# Fitting a nanobody to the strand and helix of a sulfur carrier

A strand, a neighbouring helix and the loops around them formed the surface that this nanobody covered. The target was the sulfur carrier subunit of molybdopterin synthase from Bacillaceae. Every structure here, and every effect on binding, was a computational judgement rather than a measurement.

Target sequence: MVKILFFAGLAEKTGKREMQIDEGTNWQVGQLRDWLQEQYPQAKSELSHSMIAVNEEYATKDEWINDQDVVAFIPPVSGG

Starting nanobody: EVQLVESGGGLVQPGGSLRLSCAASGVTFIVESMGWFRQAPGKGREFVATHYVADGDYRTNYADSVKGRFTISRDNAGNSVYLQMNSLRAEDTAVYYCLFLLEPAEVPGVLYGYWGQGTQVTVSS

Co-folded model of the target and the binder:
Amino acid sequence: MVKILFFAGLAEKTGKREMQIDEGTNWQVGQLRDWLQEQYPQAKSELSHSMIAVNEEYATKDEWINDQDVVAFIPPVSGG
Amino acid sequence: EVQLVESGGGLVQPGGSLRLSCAASGVTFIVESMGWFRQAPGKGREFVATHYVADGDYRTNYADSVKGRFTISRDNAGNSVYLQMNSLRAEDTAVYYCLFLLEPAEVPGVLYGYWGQGTQVTVSS
């Protein structure tokens, strides 16, 4: 399973705090973000500007996601 | 538990058409999203199309590479998703996977994703 966490306003905009997907995907971080923008167009801007951490370490768009990884989307801190 | 079975793949010439099907069994709760991905050799899984329900409306999104050529649809019961692929090109060659996203009542706010086993589409002269 790959676990995906939505923080702050992302959780509000998606209505979900977490997504768990069976292993079998060879996703890079950028591919996952792009797919999430298609699933949640209402959160497209926040997803585009979110920091992405894989297992609590900042990740680039080209990093591969492995089984048991935890991928966190952390939108910018703002007043609203 | 949840089982997904894809079908409809095959060998087709450029410009041809195929219709993929993905049928779910063992599902008695609401399916949040049904979609198609594809994977070419040596590459990651690429998003193709999604069909989902938001605010009581059906919505669809497509990858830019397939817009105008592919159409996602579902059956009335919501246990099957289809992908009509027209004007096929060599670059559409891939294993196509369906993905269902489900939200169980006992775990609100958490989606579970289930993949099918894949169906091969080969576009070649």
């Amino acid at each position: 399973m790959v676990k995906i966490l939505f923080f702050a306003g992302l959780a509000e905009k998606t209505g979900k705090r977490e997504m768990q997907i069976d292993e079998g995907t060879n996703w890079q971080v950028g591919q996952l973000r792009d797919w999430l923008q298609e699933q949640y167009p209402q959160a497209k801007s926040e997803l585009s500007h979110s920091m992405i951490a894989v297992n609590e370490e900042y990740a680039t768009k080209d990093e591969w996601i492995n089984d048991q990884d935890v991928v966190a989307f952390i939108p910018p801190v703002s007043g609203g | 538990e949840v089982q997904l079975v894809e079908s409809g793949g095959g060998l087709v010439q450029p410009g041809g058409s195929l219709r993929l099907s993905c049928a779910a069994s063992g599902v008695t709760f609401i399916v949040e999203s049904m979609g198609w991905f594809r994977q070419a050799p040596g590459k990651g899984r690429e998003f193709v199309a999604t069909h989902y329900v938001a605010d009581g409306d059906y919505r669809t999104n497509y990858a830019d590479s397939v817009k105008g050529r592919f159409t996602i649809s579902r059956d009335n019961a919501g246990n099957s998703v289809y992908l009509q692929m027209n004007s096929l090109r060599a670059e559409d060659t891939a294993v196509y996977y369906c993905l269902f996203l489900l939200e169980p009542a006992e775990v609100p706010g958490v989606l579970y994703g289930y993949w099918g086993q894949g169906t091969q589409v080969t576009v070649s002269s």

Residues are numbered sequentially along each chain, not by an antibody scheme. In the starting model, CDR3 residues G109 to G113 ran alongside target R17 to D22, joined by backbone hydrogen bonds. Binder F37, F47, L99 and L101 gathered around W35 on the target helix, while binder E32 and E103 paired with target K16.

Each variant was made from and compared with the reference, the best design so far, beginning with the starting nanobody.

## The paired strand and target K16

G109K+V110W was expected to reduce affinity greatly. Binder G109 had made backbone hydrogen bonds with target R17 and E18, and V110 had rested against the same two residues. The variant had no reliable bound pose. A lysine near target K16 and R17 may have been repelled, or the tryptophan may have been too bulky, but the two effects could not be separated.

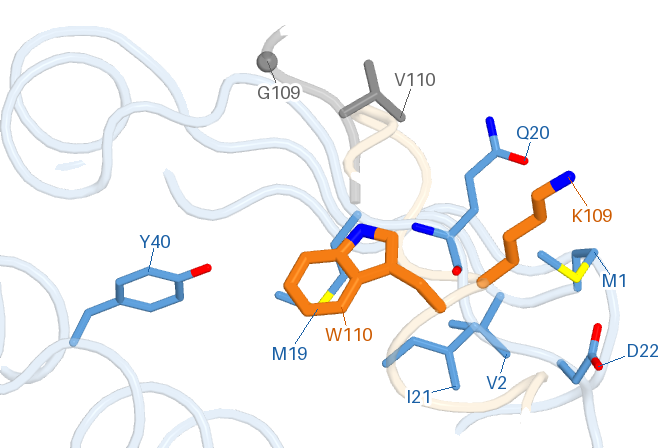
G109K+V110W laid onto the reference pose, with old side chains in gray, new ones in orange and target residues, including M19, Q20 and I21, in blue. The close-ups each come from a single predicted structure, whose polar contacts are dashed; only those that persist from model to model count as bonds in the text.

With E103V+L111F, predicted affinity was much lower. Binder E103 had formed a salt bridge with target K16, while L111 lay against K16 and M19 and paired its backbone with E18 and Q20. No trustworthy pose emerged. Valine cannot supply the negative charge, and a rigid phenyl ring may have fitted poorly in the leucine's place.

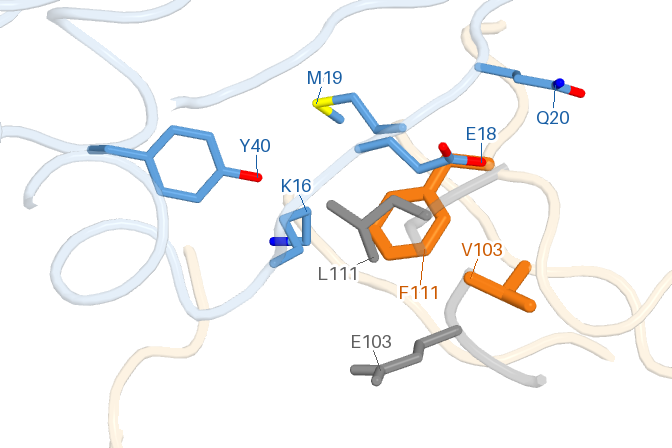
E103V+L111F beside target K16, E18, M19 and Q20.

V110T+L111W ranked far lower. Both binder positions sat in the paired strand, together covering target K16 through M19, and their new contacts could not be established. Threonine keeps valine's branched shape but adds polarity, whereas tryptophan is much larger than leucine, so either poorer packing or crowding was plausible.

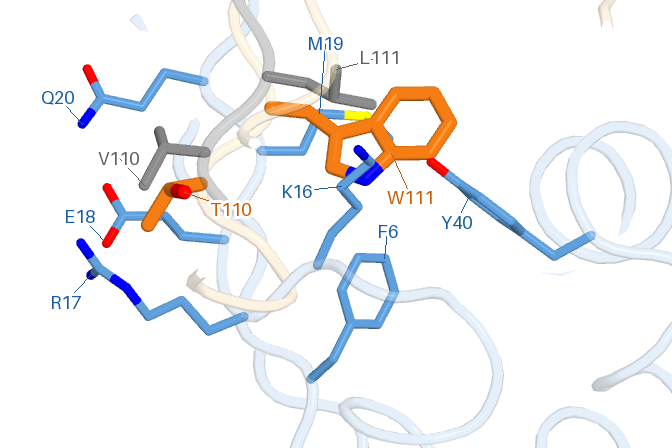
V110T+L111W overlaid on the reference pose near target K16, R17, E18 and M19.

## The helix face and its borders

Predicted binding was sharply reduced by T50L+E103R. Binder T50, in CDR2, had hydrogen-bonded to Q39 on the target helix, using a hydroxyl that leucine lacks. Arginine at 103 put a positive charge where glutamate had attracted target K16. Either change could have contributed, though the variant's placement was too uncertain to tell.

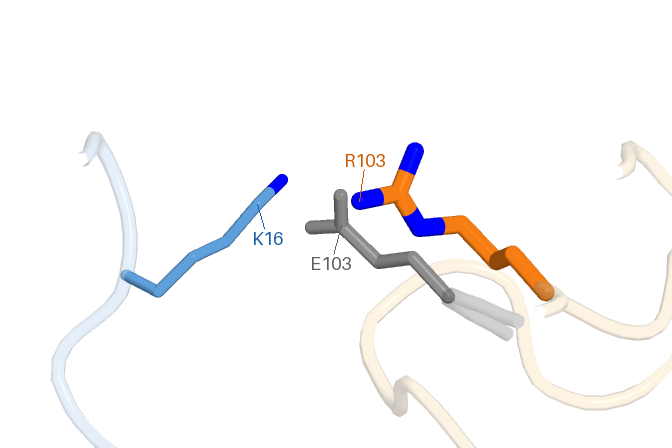
E103R laid onto the reference pose beside target K16.

Y52F+G113D also ranked far below the reference. Binder Y52 had leaned on target P41, and G113 had made backbone hydrogen bonds with target Q20 and D22. The variant found no dependable pose. Phenylalanine removed only a hydroxyl, while aspartate added bulk and negative charge near the acidic D22, which may have disturbed the strand pairing.

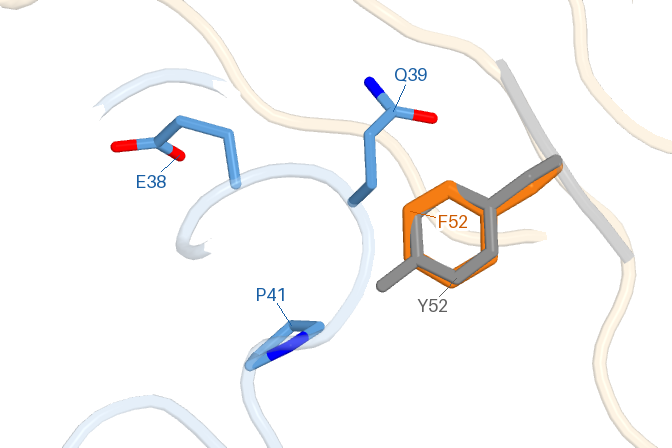
Y52F superimposed on the reference pose with target E38, Q39 and P41.

For L101Y+G109Y, predicted affinity was far lower. Binder L101 had bridged target M19 and W35, linking the strand and helix surfaces, and G109 had sat at the start of the paired strand. Two large rings may have been hard to accommodate there, although no reliable pose was available to show a clash.

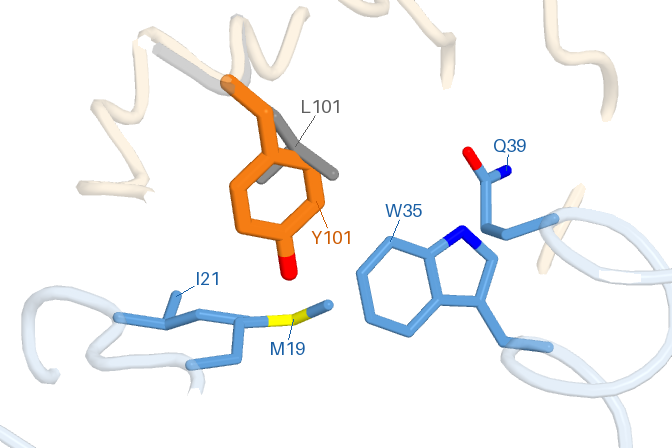
L101Y set onto the reference pose among target M19, I21, W35 and Q39.

S33A+Y58W was expected to reduce affinity. In CDR1, binder S33 had hydrogen-bonded to target Q39, whereas alanine only grazed it. Binder position 58 made no consistent target contact as either tyrosine or tryptophan. The missing hydroxyl offered the most direct explanation, though an indirect effect of the tryptophan remained possible.

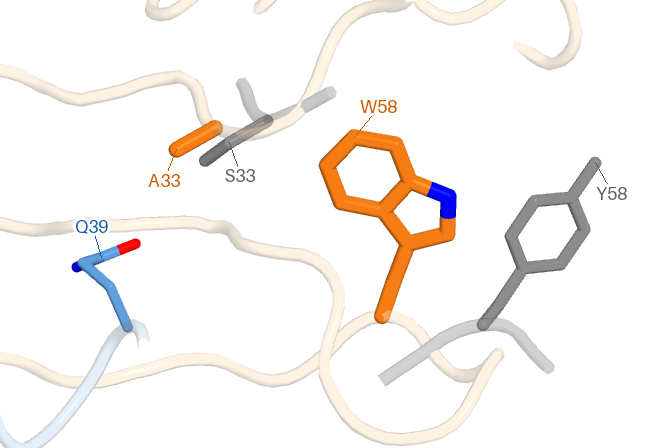
S33A+Y58W shown with target Q39.

L99A+G109Y left predicted binding greatly reduced. Binder L99 had been part of the hydrophobic cluster around target W35, and alanine was probably too short to fill that space. Tyrosine again replaced the flexible glycine that had paired with target R17 and E18. Without a credible bound pose, neither mutation could be singled out.

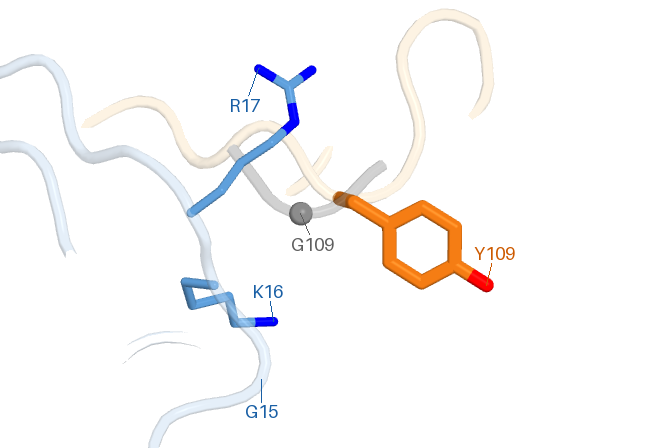
G109Y placed on the reference pose next to target G15, K16 and R17.

F29A+T50S ranked higher and became the new reference. Binder position 29, in CDR1, had no regular contact with the target before or after. Serine at 50 only brushed target Q39, where threonine had made a hydrogen bond, and binder W115 stopped packing against target D22. These contacts did not explain the gain. Both mutations were carried forward.

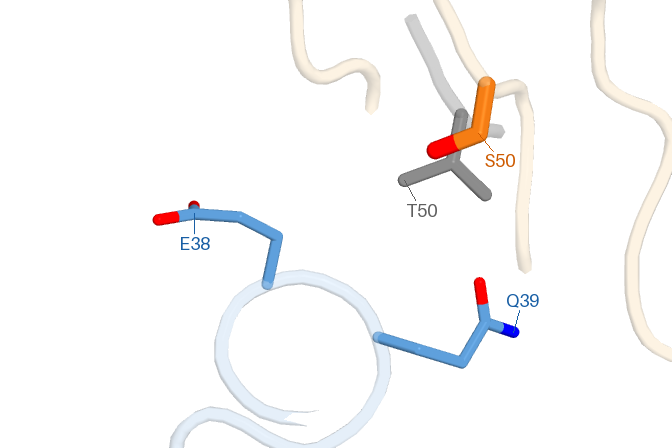
T50S beside target E38 and Q39.

Against this new reference, S33Q+L101F had much lower predicted affinity. The short binder S33 had hydrogen-bonded to target Q39, and L101 had nestled against target M19 and W35. Each mutation kept the general chemistry but enlarged the side chain, suggesting limited room here, although the variant could not be placed with confidence.

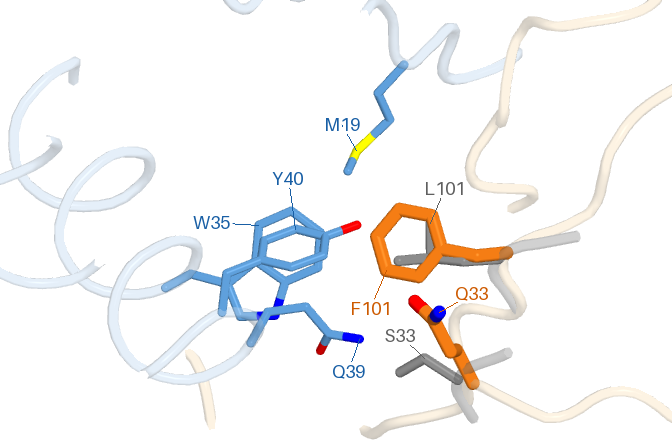
S33Q+L101F overlaid on the reference pose with target M19, W35, Q39 and Y40.

S50R+V110L was expected to reduce affinity substantially. Binder S50 had been just within reach of target Q39, and V110 had lain against target R17 and E18. The new contacts were unresolved. A long, charged arginine may have crowded the helix face, while leucine gave up the branching near the backbone that suits valine to strands.

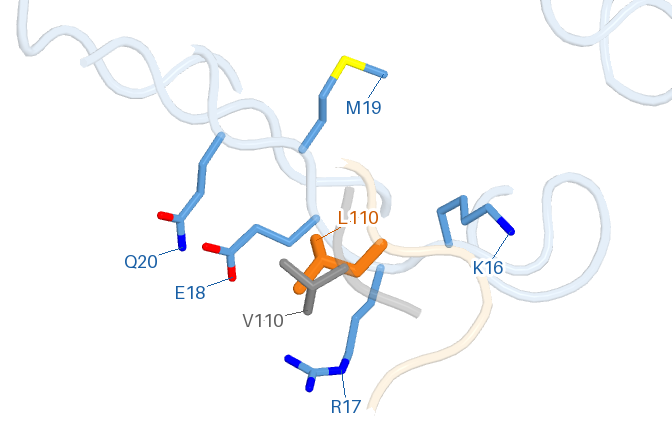
V110L laid onto the reference pose along target K16 through Q20.

## Along the CDR3 backbone

E32D+L111P ranked far lower. In the reference, binder E32 formed a salt bridge with target K16 and a hydrogen bond with Y40, while L111 paired with target E18 and Q20. No convincing pose remained. Aspartate has a shorter reach than glutamate, and proline lacks the backbone NH used in strand pairing, so both were plausible liabilities.

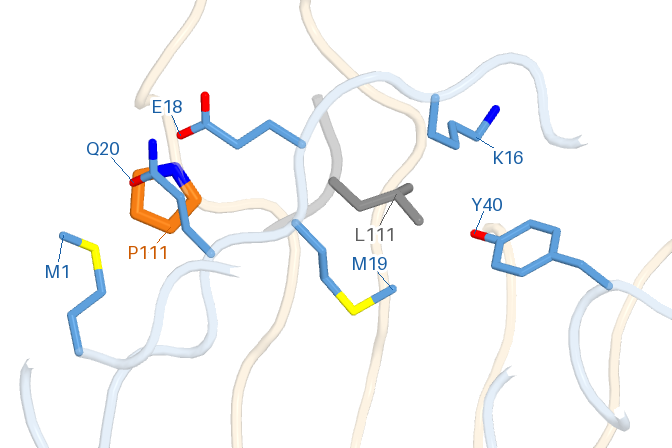
L111P superimposed on the reference pose near target K16, E18, M19 and Q20.

With R59H+G113N, predicted binding was strongly reduced. Binder R59 had made only glancing contact with target P41, whereas G113 had bonded to the backbone of target Q20 and D22. The variant's pose was uncertain. Neutral asparagine, like aspartate earlier, appeared in a poorly ranked pair, hinting that position 113 needed glycine's small size or flexibility, regardless of charge.

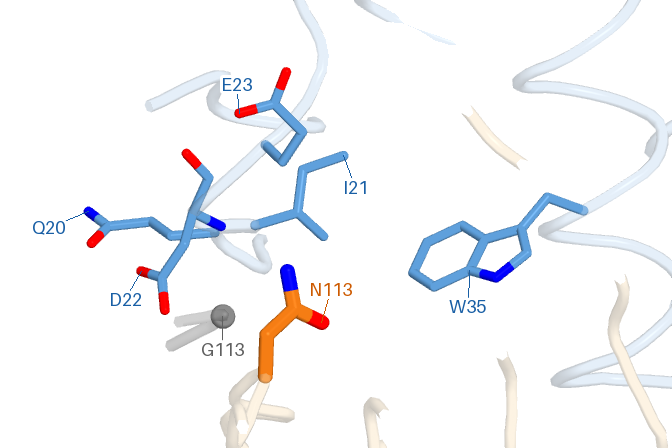
G113N near target Q20, I21, D22 and E23.

Predicted affinity was much lower for E103D+Y114G. Binder E103 had both packed against and formed a salt bridge with target K16, and Y114 had rested on target D22. Aspartate kept the charge but may have fallen short, while glycine removed an aromatic surface and may have loosened CDR3. There was no dependable pose to check either idea.

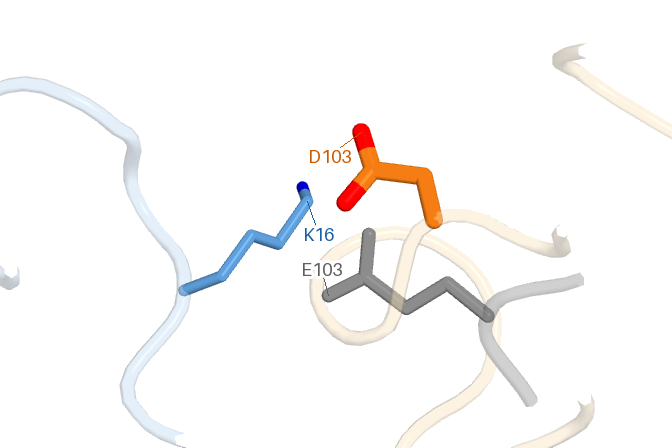
E103D set onto the reference pose beside target K16.

G109Y+L111E ranked far below the reference, this time with contacts that could be read. Binder Y109 kept the backbone hydrogen bond to target R17 but lost the one to E18. Binder E111 retained the leucine's backbone bonds and still lay against target K16 and M19, without gaining a salt bridge. Elsewhere, binder E32 lost its hydrogen bond to target Y40. A frayed strand end and the cost of placing a charge against methionine were plausible causes.

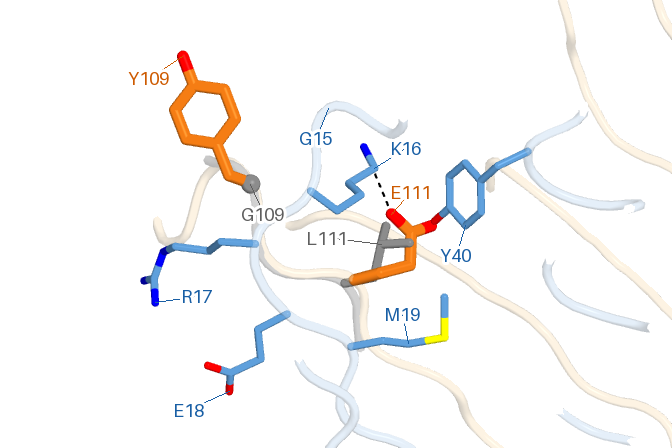
G109Y+L111E with target K16, R17, E18, M19 and Y40.

L99G+Y112K was expected to reduce affinity greatly. Binder L99 had touched target W35, and Y112 had covered target Q20. The variant had no well-defined position on the target. As with alanine earlier, glycine at 99 may have left a hydrophobic gap, while a flexible lysine may have been a poor substitute for the flat tyrosine ring.

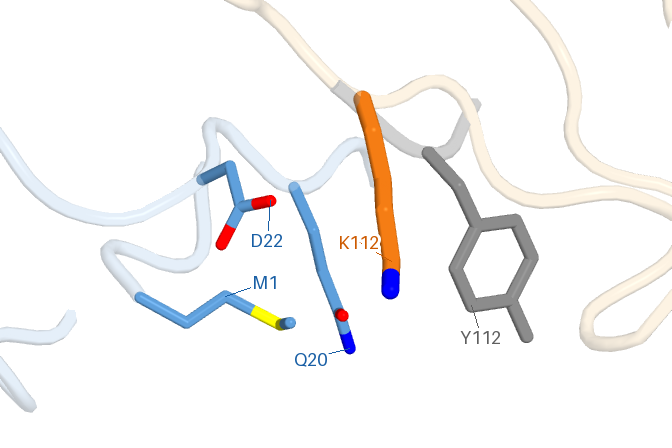
Y112K near target M1, Q20 and D22.

For L111R+Y112A, predicted binding was again heavily reduced. These binder neighbours had packed against target K16, M19 and Q20, and no reliable arrangement emerged for their replacements. Arginine may have been repelled by K16, and alanine offered little surface to Q20. Aromatic residues, proline and both charges had now appeared at 111 in much poorer variants, suggesting that leucine's size and nonpolar character suited the site.

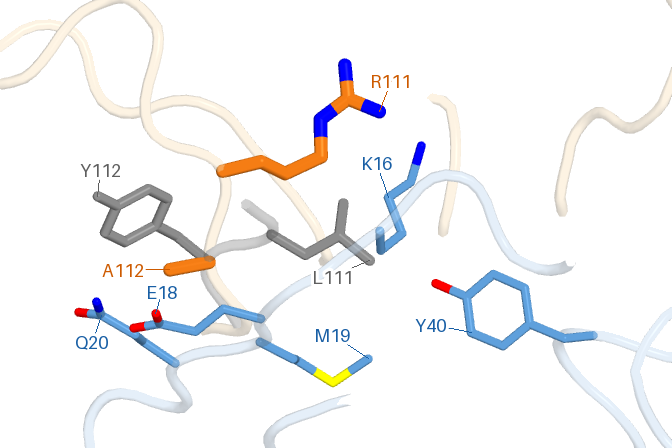
L111R+Y112A overlaid on the reference pose with target K16, E18, M19 and Q20.

## CDR2 beside target Q39

S50T+D57G was expected to enhance affinity, and it became the reference. Restoring binder T50 brought back the hydrogen bond to target Q39, while position 57 had no stable target contact as either residue. In the binder framework, the G44 backbone gained a hydrogen bond to target Q31, and R45 and N61 regained theirs to the backbones of target G24 and E38. Binder E32 lost its bond to target Y40, and R45 its packing on target T25. Glycine may have let CDR2 settle differently, but this variant did not separate its effect from the threonine's.

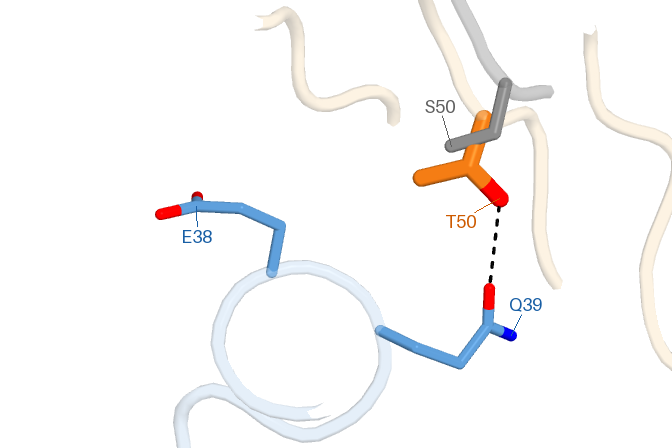
S50T beside target E38 and Q39.

## The whole interface

The best design overall was the starting nanobody with F29A+D57G, position 50 having returned to threonine. It ranked far higher than the start, and its interface was predicted with confidence. Neither changed residue held a steady contact with the target, so their joint benefit was probably indirect, perhaps through the shapes of CDR1 and CDR2.

Final nanobody: EVQLVESGGGLVQPGGSLRLSCAASGVTAIVESMGWFRQAPGKGREFVATHYVADGGYRTNYADSVKGRFTISRDNAGNSVYLQMNSLRAEDTAVYYCLFLLEPAEVPGVLYGYWGQGTQVTVSS

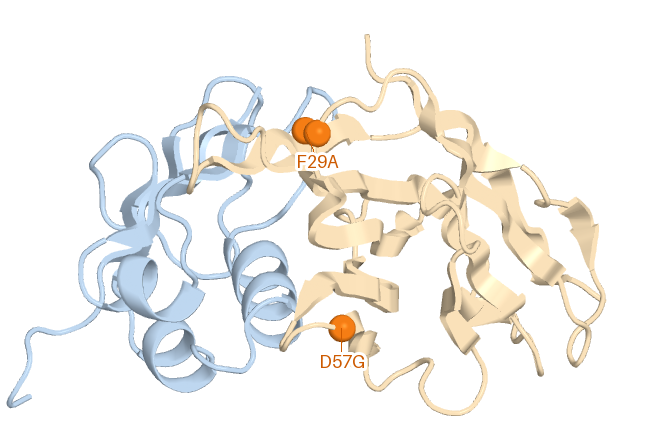
The final complex, with the target in pale blue, the binder in pale orange and the F29A and D57G changes as orange spheres.

Because mutations came in pairs, the preferences of single positions remain inferences. Along the target strand, the predictions favored a CDR3 that paired backbone to backbone, with glycine at 109 and 113, a compact branched V110, an aliphatic L111 and an aromatic Y112. Around target W35, W27 and M19, they favored a hydrophobic cover from binder L99 and L101 and the framework aromatics F37, F47 and W115, although those three were never varied.

The polar partners in the best model were binder glutamates at 32 and 103 for target K16, and small hydroxyl side chains at binder 33 and 50 for target Q39. The predictions argued against adding bulk, charge or proline to the paired strand, shrinking L99, enlarging L101, or shortening or removing the glutamates. They favored keeping this contact surface intact while varying loop positions just outside it.